The target is a DUF3630 domain-containing protein from Photobacterium.

Target sequence: MKRGLIIDNNLTVNKTAILRVEFDSSFIILFFADQTVINICLKQDELHFSSDQAYYLVEAEFKRVQTEIQAYLDSEL

Starting antibody Fv, numbered sequentially along each chain: VH: QVQLKQSGPGLVQPGGSLSITCTVSGFSLTNSNIHWVRQSPGKGLEWLGVILYTDLKAYNTPFTSRLSINKDNSKSQVFFKMNSLQSNDTAIYYCARATATDIKTLDYWGQGTLVTVSA VL: DIQMTQSPVILSVSPGERVSFSCRASQSVEDDLHWYQQRTNGSPRLLIKYASTLQSGIPSRFSGSGSGTDFTLSINSVESEDIADYYCQQSEKALRTFGAGTKLELK

Structure prediction before any mutation:
């Protein structure tokens, strides 16, 4: 089982350390057991996101992360 | 009971600034998102932005340079600030709630704050 | 932006009649479509969420249907308290957009 989830060139997280995930079409929030929170935001022209602790992904990478997380969650059922 | 109460109406001169405080009760800002929507005769209902319970903010792009949304969880307050107002910014401004469990709907709205930009 | 088109602009009906409000999206919003009521001098009030789910506390004479791009709000027997503007809103994208509204008035 591939445990690593690549967010971007600077961050890979352990999928098995994720406690909870919340997302919609424009952002993903990862909650970890150590109370770390990671915000993953879709780069787009319609909205401007503002946070010191966000990772900004282009559409293809955002969808990749979203799909990979969903596949992991489905495998844990 | 869930309530969102907004600070009172404003008269703003062109080029001036608008500040609205949305004070919430009956729920916590640590598990709810607060959206801002305005209503004007020219543009109808127009979504302006949101502050998420995680403090992530998102703004409608035309407003990015002059809008900031902040909050103080311990005071149950959300702060809306917009600069450089012009006459077409005359509108009723609303804060509205989305819960963390139902993030796509706006289930409770504040009473609205009428903002008039004088000529 | 997803454009939301509501029709007609005004509905004039007699009490007890059935009415329907139309909302069309410029692209599919799946079932991420919500309906709000706004009475004169009031704030918007959530009526229907996710196209067809009645919000708690809303009378059962209200119903919603549709998916994709075409949506309908219905009132099966209009009452005088239903005089209001009605708005659809999509949330398929984080940039929420609203229709221009349909005004319901009594003849």

Every structure and change in binding here is predicted by computation, not measured.

## Variant 1

Problem: Is binding lost with light-chain Ala94→Met?

Solution: No, a gain is predicted. In CDR-L3, Ala94 only grazes the target's Asp24–Ser26 loop and Leu47. The longer methionine rests against target Ser26, Phe27, Leu47 and Phe49, and covering this largely hydrophobic patch probably outweighs a lost hydrogen bond from the light-chain Glu92 backbone to target Ser25. This becomes the working design.

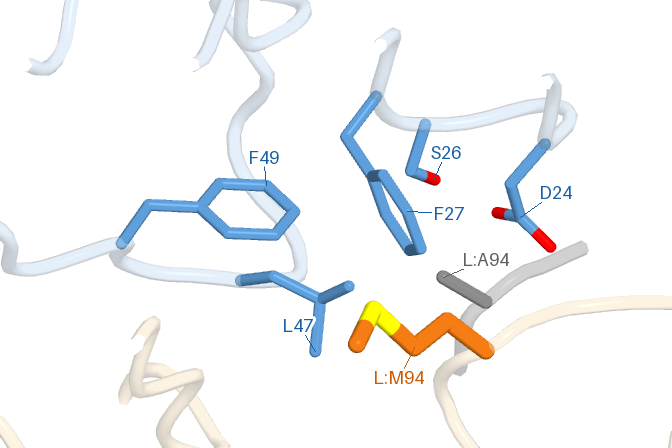
Light-chain Ala94→Met, with the old side chain gray, the new one orange, and target Asp24, Ser26, Phe27, Leu47 and Phe49 blue. These views use one predicted model apiece and draw its polar contacts as dashes; only those that persist from model to model count as bonds in the text.

## Variant 2

Problem: Estimate whether heavy-chain Lys57→Arg + light-chain Met94→Ser improves, impairs, or maintains binding.

Solution: It likely improves binding. Ser94 gives up methionine's packing for hydrogen bonds to target Asp24, Ser25 and Ser26, a polar loop well suited to a small hydroxyl. In CDR-H2, Arg57 keeps lysine's backbone hydrogen bond to target Ser50 but loses the packing there. The new bonds are a plausible explanation, though the changes are not separated. Both are kept.

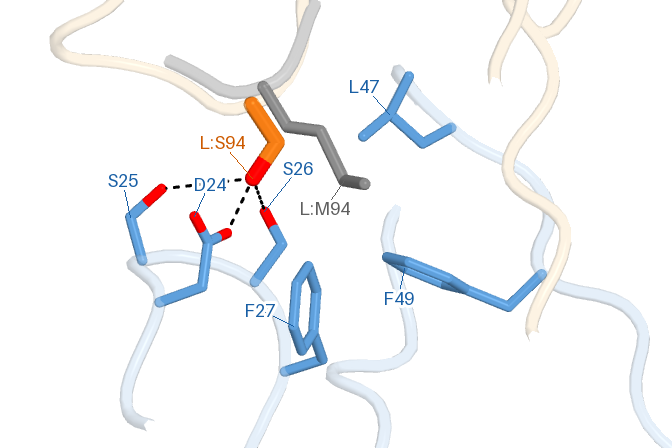
Light-chain Met94→Ser beside target Asp24, Ser25, Ser26, Phe27, Leu47 and Phe49.

## Variant 3

Problem: Is the heavy-chain Asn33→Asp + Arg57→Lys variant a stronger binder?

Solution: No, it is predicted to bind about as well. Position 33, in CDR-H1, has no lasting target contact with either residue. Lys57 regains packing against target Ser50 and preserves the backbone bond, which either basic residue can supply. The working design stands.

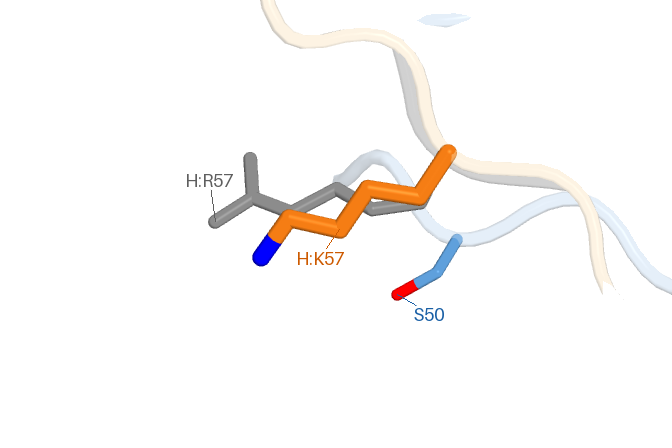
Heavy-chain Arg57→Lys beside target Ser50.

## Variant 4

Problem: Does light-chain Ser94→Asn compromise recognition of the target?

Solution: Yes, predicted recognition is severely compromised. No reliable bound structure emerges, so there are no new contacts to inspect. Asparagine is polar too, but its larger, planar amide may not reproduce serine's bonds to the target's Asp24–Ser26 loop. Ser94 stays.

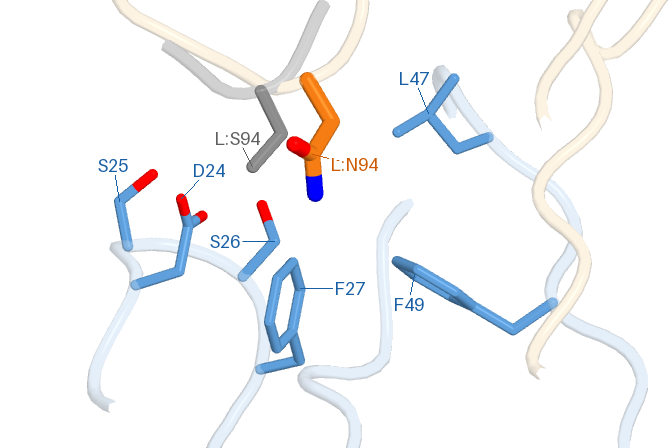
Light-chain Ser94→Asn with target Asp24, Ser25, Ser26, Phe27, Leu47 and Phe49.

## Variant 5

Problem: What does heavy-chain Ala58→Val + Thr101→Ser do to the strength of the complex?

Solution: It is predicted to strengthen it. In CDR-H2, Ala58 lies against target Phe49, while valine also reaches Leu47, and heavy-chain Tyr59 gains packing with target His48. Position 101, in CDR-H3, has no steady contact before or after. Better filling of the hydrophobic patch may explain the gain, although valine is not tested alone. Both changes join the working design.

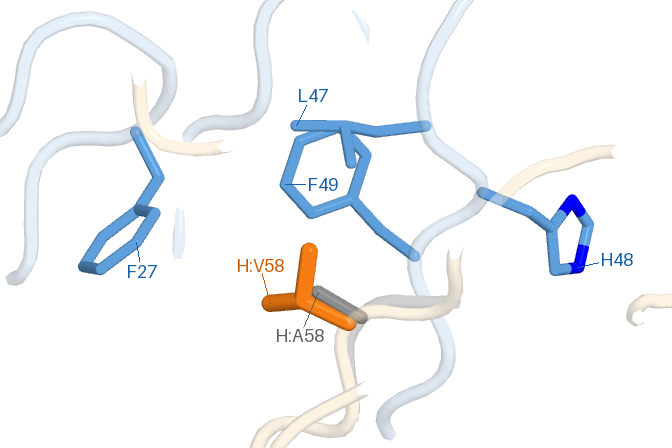
Heavy-chain Ala58→Val beside target Phe27, Leu47, His48 and Phe49.

## Variant 6

Problem: Is binding lost with heavy-chain Ser32→Ala + Val58→Leu?

Solution: Yes, predicted binding declines. Leu58 keeps target Phe49 but trades Leu47 for Phe27, while position 32 in CDR-H1 forms no stable contact either way. Leucine may be too large to sit as valine does. Neither change is kept.

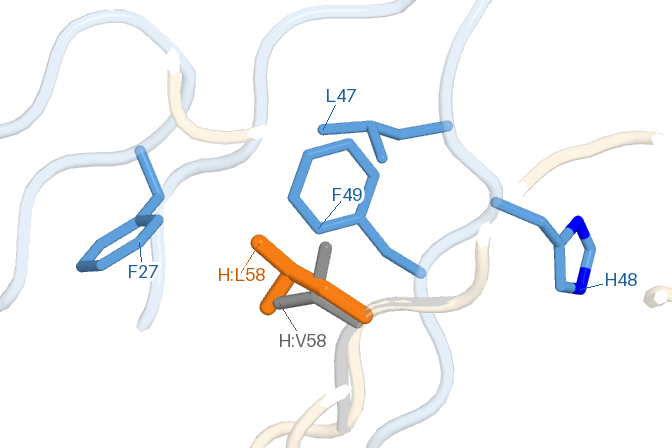
Heavy-chain Val58→Leu among target Phe27, Leu47, His48 and Phe49.

## Variant 7

Problem: Estimate whether heavy-chain Arg57→Lys + light-chain Glu92→Asp improves, impairs, or maintains binding.

Solution: It likely maintains binding. Arg57 now packs against target Ser50 as well as bonding to its backbone, and lysine does both too. Either acid at light-chain 92 only brushes target Ser25. With charges and contacts conserved, little seems to change, and the working design stays.

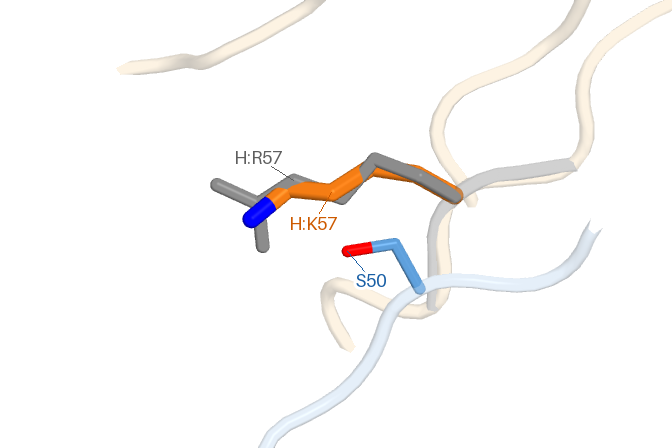
Heavy-chain Arg57→Lys next to target Ser50.

## Variant 8

Problem: Is the heavy-chain Tyr59→Leu + light-chain Ser94→Ala variant a stronger binder?

Solution: No, it is predicted to be much weaker. Leu59 retains the backbone bond to target His48 but loses tyrosine's packing against it. Ala94, lacking a hydroxyl, loses the hydrogen bonds to target Asp24, Ser25 and Ser26. Either loss could contribute, and both changes are dropped.

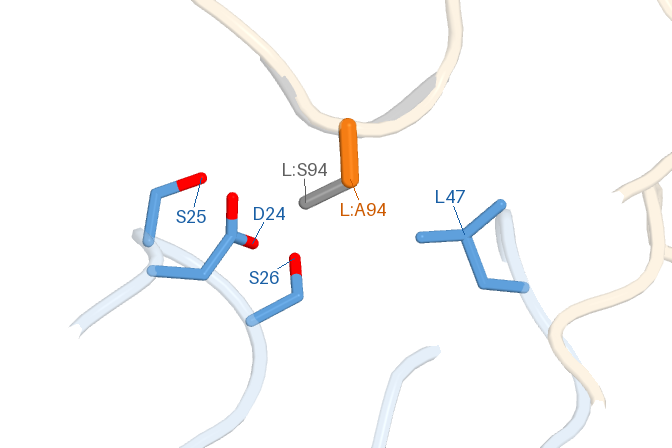
Light-chain Ser94→Ala near target Asp24, Ser25, Ser26 and Leu47.

## Variant 9

Problem: Does heavy-chain Arg57→Lys + Val58→Leu compromise recognition of the target?

Solution: Yes, recognition is expected to suffer. Lys57 preserves the contacts with target Ser50, while Leu58 again swaps target Leu47 for Phe27. Heavy-chain Thr54 and Tyr59 also lose their packing against target Val37 and His48, respectively. Leucine is common to two setbacks and lysine has been tolerated twice, so leucine is the likelier cause. The working design is unchanged.

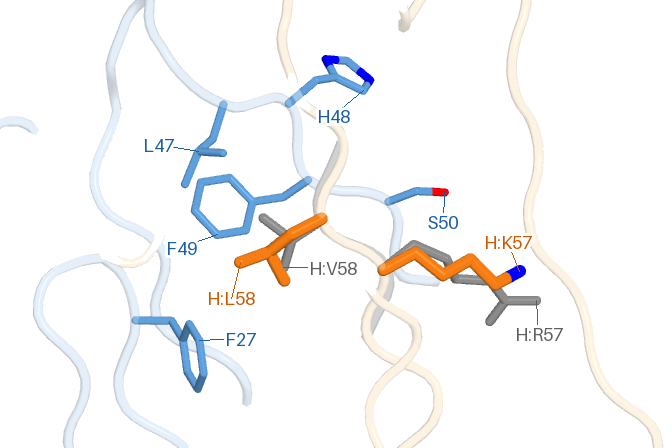
Heavy-chain Arg57→Lys + Val58→Leu with target Phe27, Leu47, His48, Phe49 and Ser50.

## Variant 10

Problem: What does heavy-chain Arg57→Glu + Val58→Ile do to the strength of the complex?

Solution: It weakens the modelled complex. Glu57 keeps the contacts with target Ser50 but reverses the charge. Ile58 holds target Leu47 and Phe49 and adds Phe27, yet heavy-chain Leu56 loses Phe27 and light-chain Ser94 loses a hydrogen bond to target Ser25. Extra bulk may disturb these neighbours, or the negative charge may be unwelcome. Neither change is adopted.

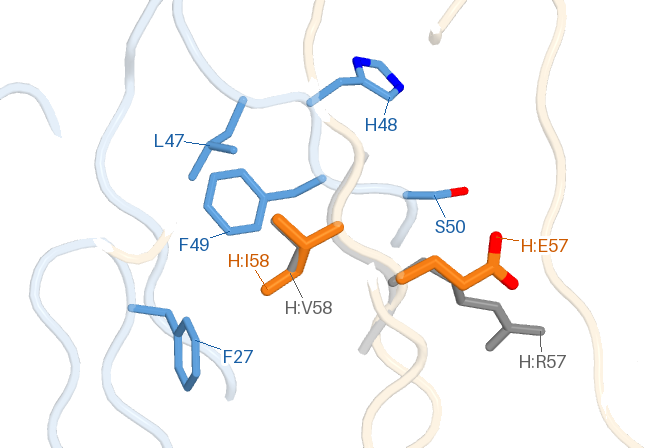
Heavy-chain Arg57→Glu + Val58→Ile with target Phe27, Leu47, His48, Phe49 and Ser50.

## Variant 11

Problem: Is binding lost with heavy-chain Leu52→Phe + light-chain Leu95→Tyr?

Solution: Yes, predicted binding falls sharply. Leu52, in CDR-H2, normally meets target Phe27, and Leu95, in CDR-L3, meets target Glu46 and Leu47. With aromatic rings at both positions, the complex cannot be modelled confidently. Crowding at one or both is plausible but unconfirmed. The leucines stay.

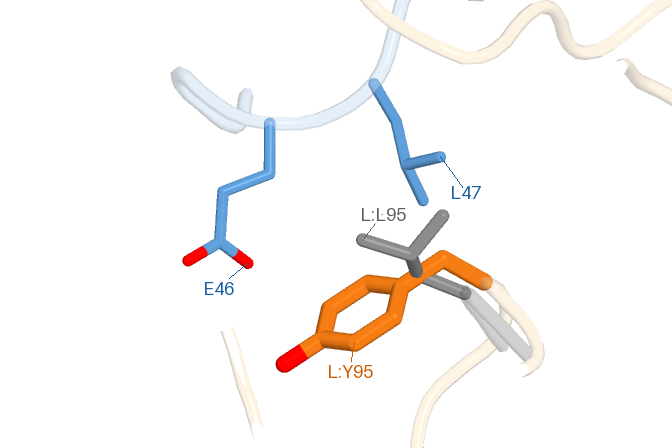
Light-chain Leu95→Tyr with target Glu46 and Leu47.

## Variant 12

Problem: Estimate whether heavy-chain Ile103→Pro + light-chain Glu30→Gly improves, impairs, or maintains binding.

Solution: It likely improves binding. Neither position, in CDR-H3 and CDR-L1 respectively, touches the target consistently before or after, so contacts do not explain the result. Proline restricts a backbone and glycine loosens one, so loop shape might be involved. Both changes are carried forward.

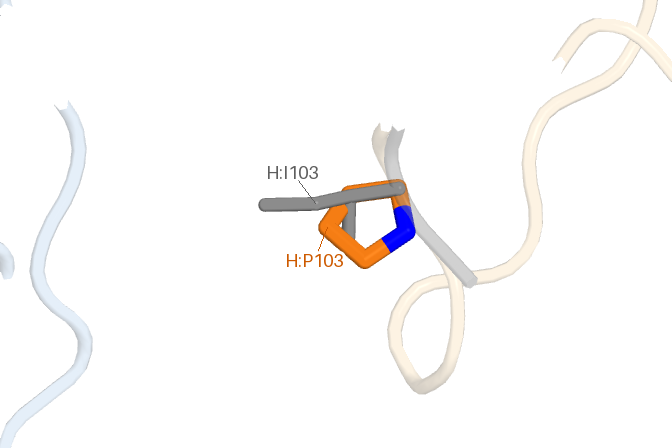
Heavy-chain Ile103→Pro, with no target residue close enough to be drawn.

## Variant 13

Problem: Is the heavy-chain Leu52→Glu variant a stronger binder?

Solution: No, it is predicted to be weaker. Leucine packs against target Phe27, whereas glutamate hardly reaches it. A carboxylate is probably a poor replacement for hydrocarbon beside this ring. Leu52 is retained.

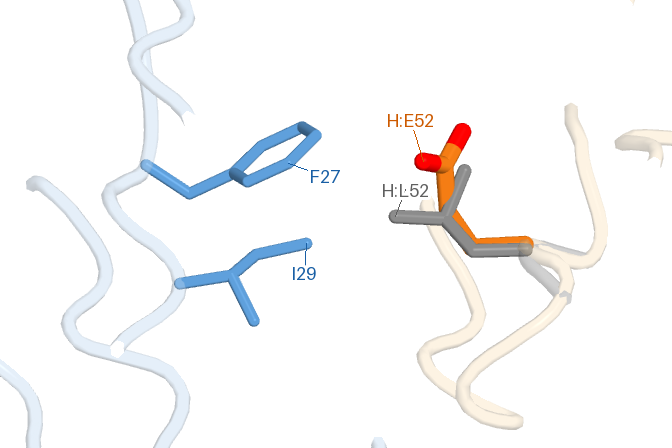
Heavy-chain Leu52→Glu near target Phe27 and Ile29.

## Variant 14

Problem: Does heavy-chain Tyr53→Thr + light-chain Leu95→Ile compromise recognition of the target?

Solution: Yes, predicted recognition is badly compromised. Tyr53, in CDR-H2, hydrogen-bonds to target Glu22 and packs against it and Phe31. The short threonine merely skims target Arg20 and Phe31. Ile95 keeps leucine's contacts, but target Glu46 loses a salt bridge with light-chain Lys93 and a bond to the backbone of light-chain Asp1. A new bond from heavy-chain Asn33 to target Glu22 apparently cannot compensate. Both changes are discarded.

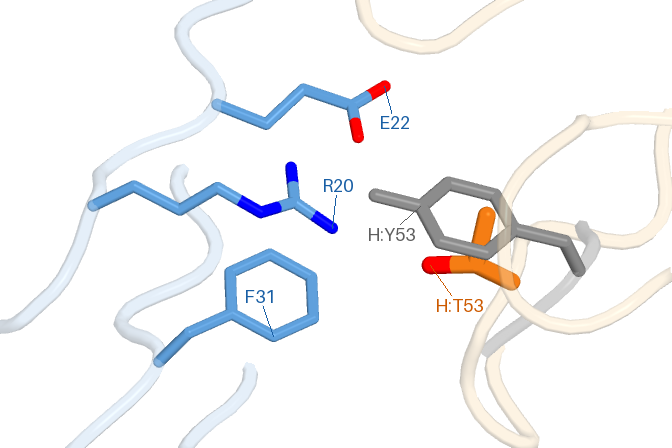
Heavy-chain Tyr53→Thr near target Arg20, Glu22 and Phe31.

## Variant 15

Problem: What does heavy-chain Tyr53→Asp + light-chain Leu95→Ile do to the strength of the complex?

Solution: It is predicted to weaken it greatly. Asp53 forms a salt bridge with target Arg20, but gives up tyrosine's contacts and sits near the like charge of target Glu22. Ile95 still meets target Glu46 and Leu47, and the light-chain Lys93 salt bridge disappears again. Both Tyr53 replacements come with Ile95, so the blame cannot be divided. Neither change is kept.

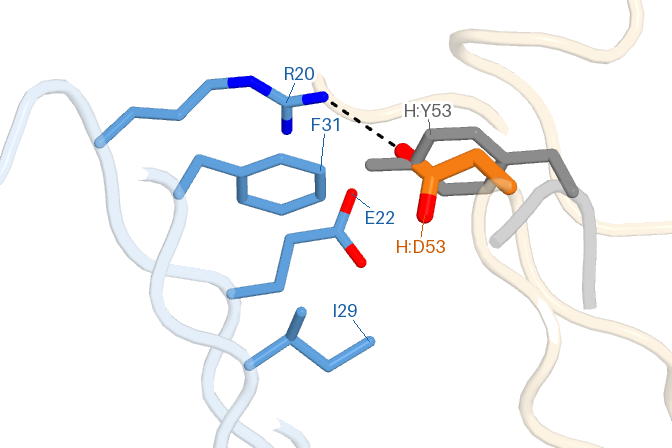
Heavy-chain Tyr53→Asp near target Arg20, Glu22, Ile29 and Phe31.

## The resulting design

Variant 12 is the best overall, with a confidently modelled interface and far better predicted binding than the start. It carries heavy-chain Lys57→Arg + Ala58→Val + Thr101→Ser + Ile103→Pro and light-chain Glu30→Gly + Ala94→Ser.

Final sequence: VH: QVQLKQSGPGLVQPGGSLSITCTVSGFSLTNSNIHWVRQSPGKGLEWLGVILYTDLRVYNTPFTSRLSINKDNSKSQVFFKMNSLQSNDTAIYYCARATASDPKTLDYWGQGTLVTVSA VL: DIQMTQSPVILSVSPGERVSFSCRASQSVGDDLHWYQQRTNGSPRLLIKYASTLQSGIPSRFSGSGSGTDFTLSINSVESEDIADYYCQQSEKSLRTFGAGTKLELK

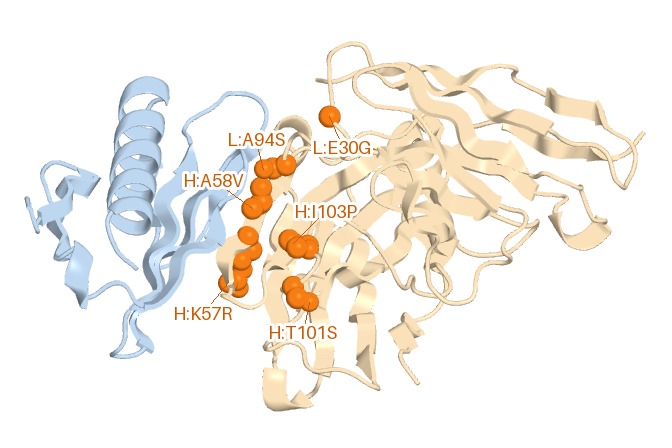
The whole final complex, with the target pale blue, the binder pale orange, and side chains that differ from the start as orange spheres.

## What the target wants

The predictions favor an interface carried mainly by CDR-H2 and CDR-L3. Heavy-chain 57 and 59 pair backbones with target Ser50 and His48, and the framework's heavy-chain Thr61 extends the bonding along target Asp45–Leu47. Position 57 accepts arginine or lysine.

Against target Phe27, Leu47 and Phe49, they favor modest aliphatic side chains: heavy-chain Leu52 and Val58 and light-chain Leu95, alongside the untested heavy-chain Leu56. The target's Asp24–Ser26 loop is best served by the small hydroxyl of light-chain Ser94. Heavy-chain Tyr53 offers a hydroxyl to target Glu22 and a ring to Phe31, while light-chain Lys93 answers the charge of target Glu46.

They disfavor asparagine at light-chain 94 and glutamate at heavy-chain 52. With less certainty, because these changes come in pairs, they also argue against enlarging heavy-chain Val58, shortening heavy-chain Tyr53, combining heavy-chain Leu59 with light-chain Ala94, or placing aromatic rings at both heavy-chain 52 and light-chain 95.